The target is a DUF6415 family natural product biosynthesis protein from Streptomyces.

Target sequence: MLTAQLRGHVAAAAPDVETLALALPEEDVPRACALACVGEARQRFHQQPDDTLDARLALAQGLAHVVNALADHYENLGGGDRDGVSG

Starting binder sequence: QRLSLKDLLSFLAALERMLRFLQNGDQQTAAISYFRRRYRRAGIAVDSIPDSELRRKISRQLTSQRSIVLALIAAAAAADDDDDDDDDDDARQ

Backbone model:
Amino acid sequence: MLTAQLRGHVAAAAPDVETLALALPEEDVPRACALACVGEARQRFHQQPDDTLDARLALAQGLAHVVNALADHYENLGGGDRDGVSG
Amino acid sequence: QRLSLKDLLSFLAALERMLRFLQNGDQQTAAISYFRRRYRRAGIAVDSIPDSELRRKISRQLTSQRSIVLALIAAAAAADDDDDDDDDDDARQ
Repeated sequence: MLTAQLRGHVAAAAPDVETLALALPEEDVPRACALACVGEARQRFHQQPDDTLDARLALAQGLAHVVNALADHYENLGGGDRDGVSG
Repeated sequence: QRLSLKDLLSFLAALERMLRFLQNGDQQTAAISYFRRRYRRAGIAVDSIPDSELRRKISRQLTSQRSIVLALIAAAAAADDDDDDDDDDDARQ
């Protein structure tokens, strides 16, 4: 339940963050941070945890972490920003 | 669905670039600032942690992730499914 919902968030956000990051120069620090986050999110998306409560909880916690991180990168790269400066 | 080799290689490149940034003085400060914001957004208290300590923690975490990604790349390369022109092949029995 929670894991499937979190995986859905990763699938929706990761491509958008990746697209925004790839528009930046190769040596850009925000770009590298965002792409590392996308990669981590995809790796955790595909994890198959042991059939124990502890392993499932650890996966859900890792997914939640990367979902929050993807949202931060999306906002930081201008994806959700409605700022009055850049319009 | 499985994480593609392309996705794994992209992740590896990003991890290696981040590790390099954490060693570069100008880029290090920017990278640390991004991670501080990530952790703050996640509710993790990092404001009192010195940059040098946080950098070491991040570097260790990224290095661990790199090791996992390399293992996944090796597994993905070995599992290349040109064994038998498969459409839903279970030839790995």

All structures and binding outcomes here are computed from models of the complex; none is measured.

The first round makes F11W/D90F. Binder F11, in helix 1, lies against target A36, G39 and E40, while D90, in the tail, has no lasting contact. Introducing the pair greatly raises the binder's predicted affinity, and the variant becomes the current lead. W11 keeps the old contacts, reaches target Q43 and hydrogen-bonds to the backbone of A36. Since F90 stays unengaged, the likelier contributor is the larger indole ring with its NH donor, although neither replacement is tested alone.

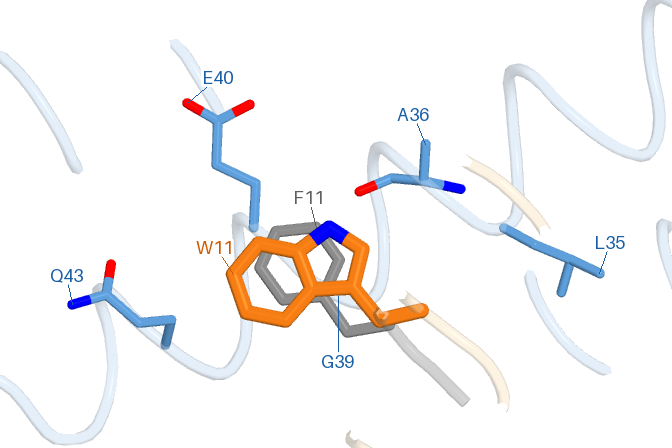
F11W near target A36, G39, E40 and Q43, with the old side chain in gray, the new one in orange and target residues in blue. These views use one predicted model apiece and draw its polar contacts as dashes; the description keeps to bonds found in a majority of the models.

Round two tries L3N/D7Q/F21I/R41K. In the binder, L3 rests on target R42, Q43 and H46, D7 grazes R42, F21 covers E27, D28, V29 and A32, and R41 forms a salt bridge with D72. In this variant, the modelled hold on the target is far weaker. No reliable placement emerges, so new contacts cannot be read. Losing nonpolar surface at both ends of helix 1 is one plausible cause.

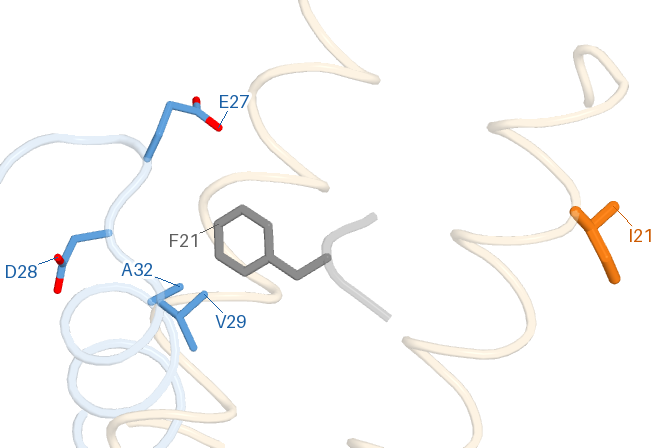
F21I, overlaid on the earlier pose, with target E27, D28, V29 and A32.

Next comes S10Q/Q27R. Binder S10, in helix 1, has no regular partner; Q27, in helix 2, touches target V29 and hydrogen-bonds to the backbone of E27. Compared with the current lead, the pair produces much looser predicted binding. The model cannot settle on a complex, and the old contacts do not explain why.

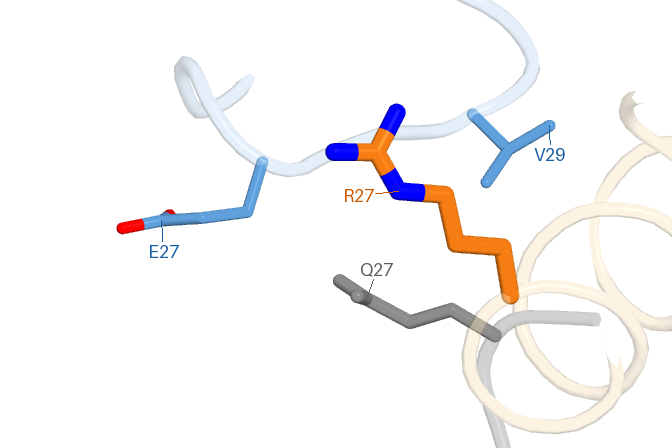
Q27R with target E27 and V29.

Round four combines R2H/F35M/Q65R. Binder R2 and F35 only brush target H46 and C33, respectively, while Q65, in helix 3, hydrogen-bonds to E40. These replacements render the binder more potent in the prediction, and all three are carried forward. H2 and M35 remain peripheral, but R65 now forms a salt bridge with target E40. A positive charge opposite this carboxylate may account for the gain, though contacts also shift elsewhere, with binder A31 and Y34 meeting target V29.

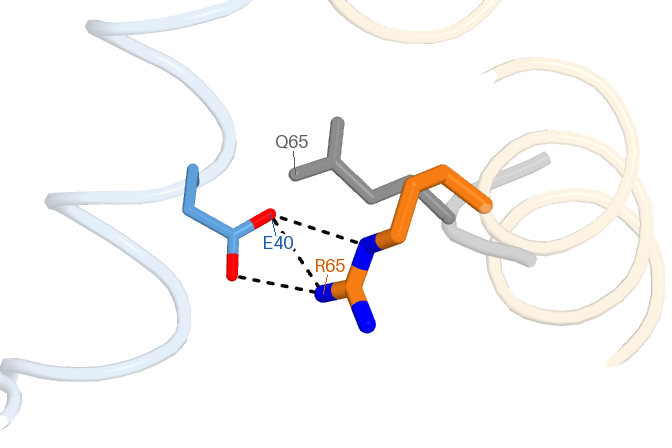
Q65R with target E40.

The fifth round makes Y34R/M35Y/R65M/L72E. Binder Y34, in helix 2, lies across target V29, P30 and C33 and hydrogen-bonds to N76, and R65 pairs with E40. Binder M35 and L72 lightly touch target C33 and Q43. With these replacements, predicted binding comes out far weaker than for the current lead, and the binder's position is uncertain. Removing both an aromatic cover for a nonpolar patch and a salt bridge probably costs too much.

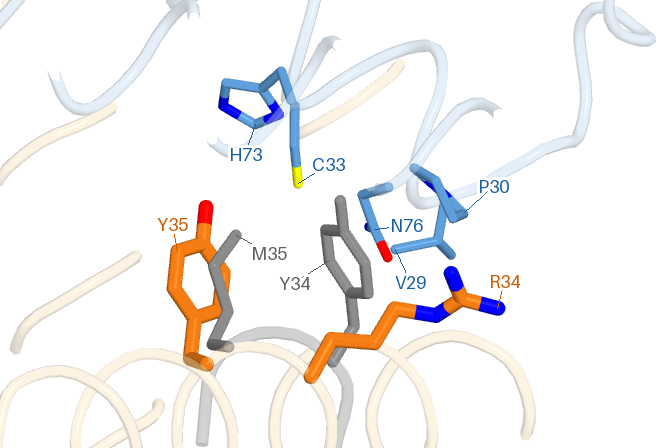
Y34R/M35Y, overlaid on the earlier pose, with target V29, P30, C33, H73 and N76.

Round six tries Q1S/L3P/S10Q/Q27R. In the binder's opening loop, Q1 skims target H46 and Q48, and L3 rests on R42, Q43 and H46. Binder S10 grazes target E18, and Q27 bonds to the backbone of E27. Introducing the set raises predicted affinity, making this the current lead. S1 and Q10 gain hydrogen bonds to target H46 and E18, respectively. P3 stays against Q43 and H46, perhaps stiffening the loop, and R27 preserves the backbone bond. S10Q/Q27R fared badly in round three, so its effect appears to depend on the surrounding sequence.

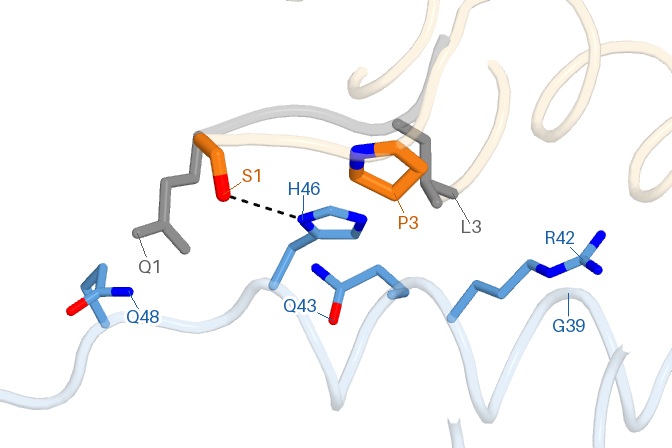
L3P/Q1S with target G39, R42, Q43, H46 and Q48.

The seventh round brings P3I/R17V/R38L/D83A. Binder P3 touches target Q43 and H46, and R17 forms salt bridges with E26 and E27 and a hydrogen bond to the E26 backbone. Binder R38, in helix 2, contacts target C33, hydrogen-bonds to H73 and pairs with D72; D83 has no steady partner. The variant's computed hold on the target is much weaker, with no dependable arrangement of the chains. Valine and leucine cannot supply the arginines' charges, which likely matters on this acidic surface.

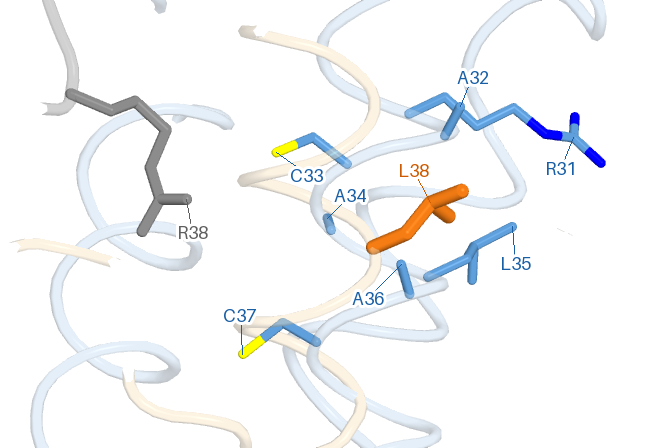
R38L, overlaid on the earlier pose, with target residues R31 through C37.

Round eight makes A13R/R38L/R41K. Binder A13 has no persistent contact, whereas R38 and R41 both pair with target D72 and hydrogen-bond to H73 and N76, respectively. Relative to the current lead, the set produces far looser modelled binding, and no trustworthy complex results. Leucine removes one charge, and lysine, though positive, offers fewer hydrogen-bonding geometries than arginine, so the network around target D72 may come apart.

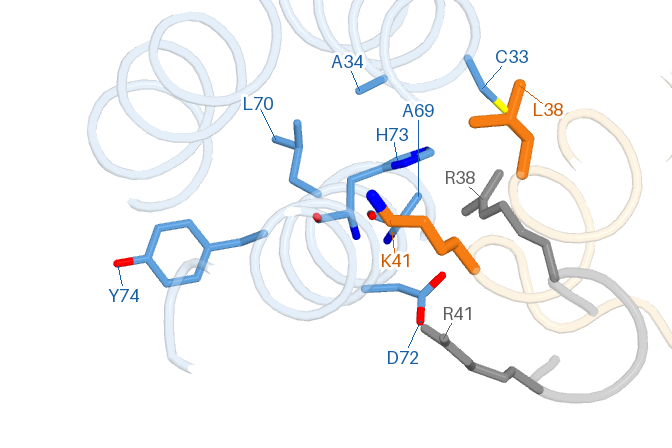
R38L/R41K, overlaid on the earlier pose, with target C33, A69, D72 and H73 among the residues drawn.

Round nine changes helix 1 with W11I/M18V. Binder W11 spans target A36, G39, E40 and Q43, bonding to the A36 backbone, and M18 lies against A32 and C33. The pair renders the binder much less potent in the prediction, and its placement is unresolved. Small target residues leave room for large partners, and these shorter, β-branched side chains probably fail to fill it. Isoleucine also lacks the indole's donor.

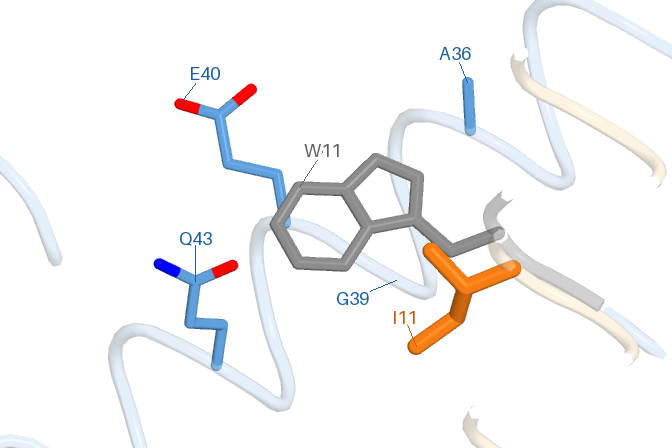
W11I with target A36, G39, E40 and Q43.

The tenth round tests R27N/R65K. Binder R27 bonds to the backbone of target E27, and R65 pairs with E40. With this pair, computed binding comes out far weaker than for the current lead. The binder shifts, neither new residue finds a steady partner, and the backbone hydrogen bonds made by binder W11 and R17 disappear. Keeping the charge at position 65 does not preserve its salt bridge here, possibly because both new side chains have less reach.

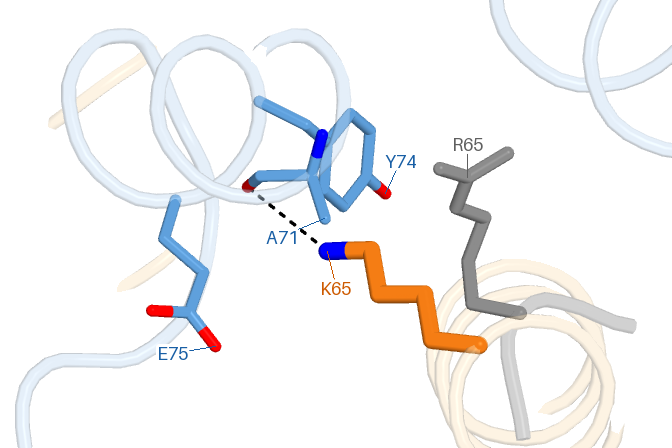
R65K, with the earlier binder overlaid on the new pose, beside target A71, Y74 and E75.

Round eleven makes R38L/R65M. Binder R38 engages target C33, D72 and H73, while R65 pairs with E40. Introducing these replacements sharply lowers predicted affinity and leaves the binding mode undefined. Both retain a long or bulky nonpolar portion but lose the charge, suggesting that bulk alone cannot stand in for the two salt bridges.

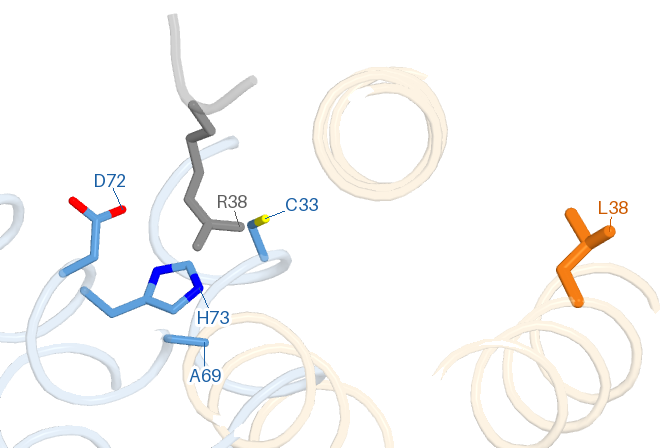
R38L, overlaid on the earlier pose, with target C33, A69, D72 and H73.

Round twelve tries M18T/R27M/M35Y. Binder M18 sits against target A32 and C33, R27 bonds to the E27 backbone, and M35 just reaches C33. In this variant, the predicted hold is far weaker, and no convincing complex forms. Threonine is short and polar for that nonpolar patch, and methionine cannot donate the side-chain hydrogen bond; either could contribute, as could the bulkier tyrosine.

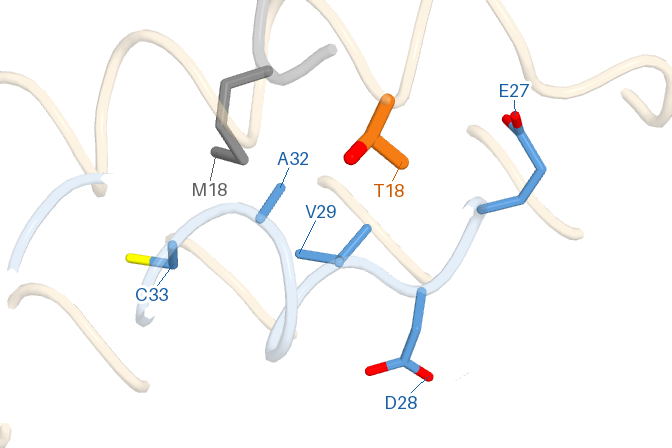
M18T, overlaid on the earlier pose, with target E27, D28, V29, A32 and C33.

The thirteenth round combines S1F/H2Q/R20H/R38E. Binder S1 hydrogen-bonds to target H46, which H2 brushes; R20 has no stable contact, and R38 engages C33, D72 and H73. Set against the current lead, the combination produces much looser computed binding, without a credible placement. Charge reversal is the leading suspect, since glutamate at position 38 would face the similarly negative target D72.

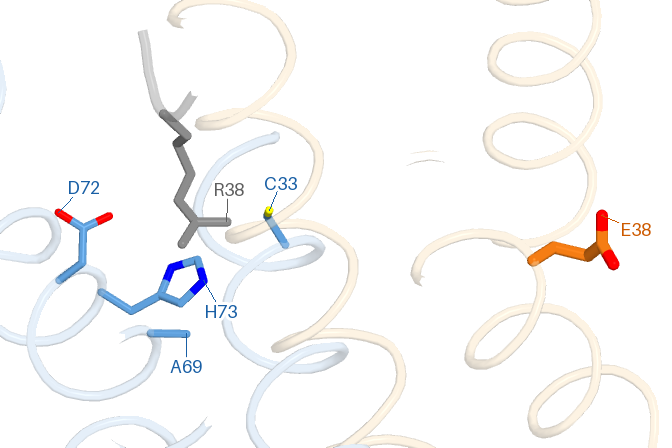
R38E, overlaid on the earlier pose, with target C33, A69, D72 and H73.

Round fourteen makes H2L/A14M. Binder H2 makes glancing contact with target H46, while A14, in helix 1, nestles against A32, L35 and A36. The pair renders the binder far less potent in the model, which finds no secure fit. The helices approach closely at position 14, so methionine probably forces them apart.

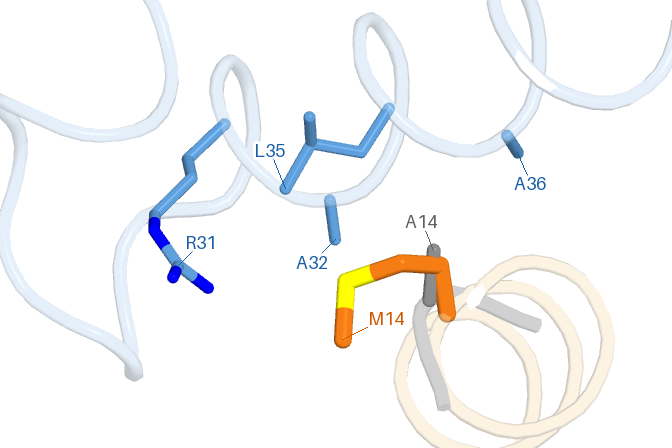
A14M with target R31, A32, L35 and A36.

Round fifteen tests P3I/D7A/F21A. Binder P3 touches target Q43 and H46, D7 pairs with R42 but lies near the negative E18, and F21 covers E27, D28 and V29. With these replacements, predicted binding comes out much weaker than for the current lead. I3 keeps proline's contacts and adds target R42, but A7 disengages and A21 scarcely reaches V29. The lost salt bridge and aromatic surface likely outweigh any relief of repulsion. Binder R27 and R41 also lose their hydrogen bonds.

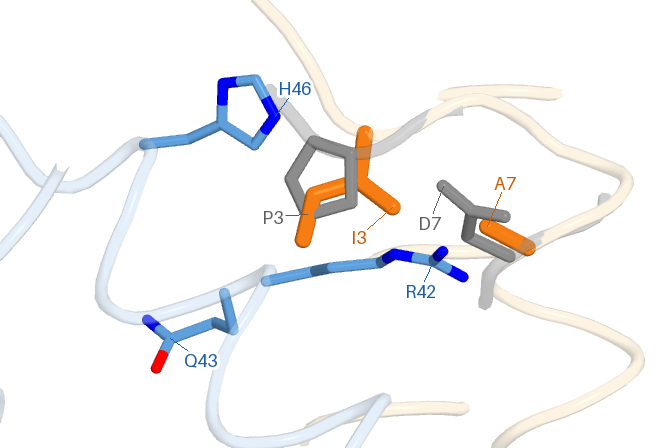
P3I/D7A with target R42, Q43 and H46.

Round sixteen brings L15A/R38F. Binder L15, in helix 1, grazes target A36, and R38 engages C33, D72 and H73. Introducing the pair greatly lowers computed affinity, and the complex is poorly defined. Phenylalanine offers bulk but no salt bridge to target D72, while shortening L15 might loosen the binder's own core.

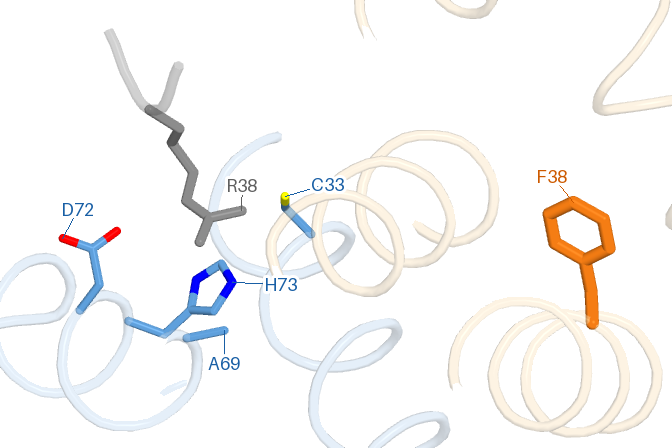
R38F, overlaid on the earlier pose, with target C33, A69, D72 and H73.

Round seventeen makes R17L/F21L. Binder R17 pairs with target E26 and E27 and bonds to the E26 backbone, while F21 covers E27, D28 and V29. In this variant, the modelled hold on the target is weaker. L17 touches target E27 and A32 without any polar bond, and L21 retains only V29. This acidic loop seems better served by a positive charge and a broad ring than by two leucines.

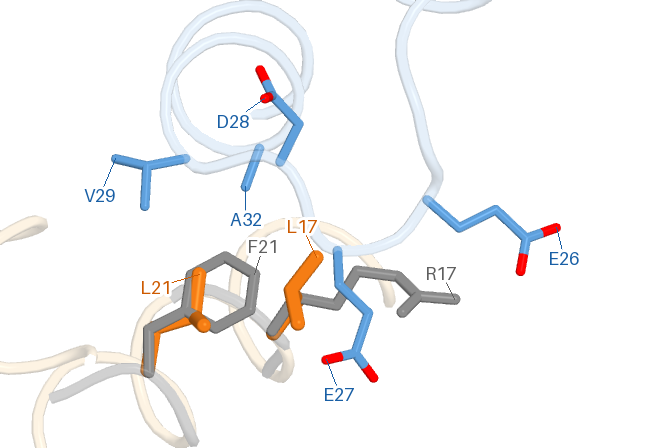
R17L/F21L with target E26, E27, D28, V29 and A32.

The best design overall is the one from round six, carrying Q1S/R2H/L3P/S10Q/F11W/Q27R/F35M/Q65R/D90F. It has a confidently modelled interface and is predicted to bind far better than the starting binder.

Final binder sequence: SHPSLKDLLQWLAALERMLRFLQNGDRQTAAISYMRRRYRRAGIAVDSIPDSELRRKISRQLTSRRSIVLALIAAAAAADDDDDDDDDDFARQ

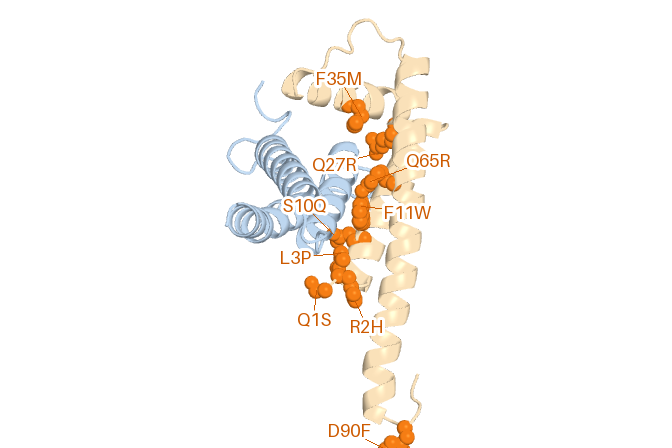
The final complex, with the target in pale blue, the binder in pale orange and side chains that differ from the start as orange spheres.

The predictions favor a binder with a closely fitted nonpolar center surrounded by charged and polar contacts, although grouped replacements leave each position's share uncertain. Along binder helix 1, they favor tryptophan at 11 over target A36 and G39, a small residue at 14, methionine at 18 against A32 and C33, and phenylalanine at 21 over E27 to V29. In helix 2, binder Y34 covers target V29, P30 and C33.

Around this center, the models prefer arginine opposite the target's acids: binder position 17 for E26 and E27, 38 and 41 for D72, and 65 for E40. Binder D7 complements target R42, and hydrogen-bonding side chains at binder positions 1, 10 and 27 meet target H46, E18 and the E27 backbone. The changes predicted to be best avoided are enlarging position 14, shrinking the large side chains at 11, 18 and 21, and removing or reversing the interface arginines' charges. Even lysine appears an unreliable substitute at 41 and 65.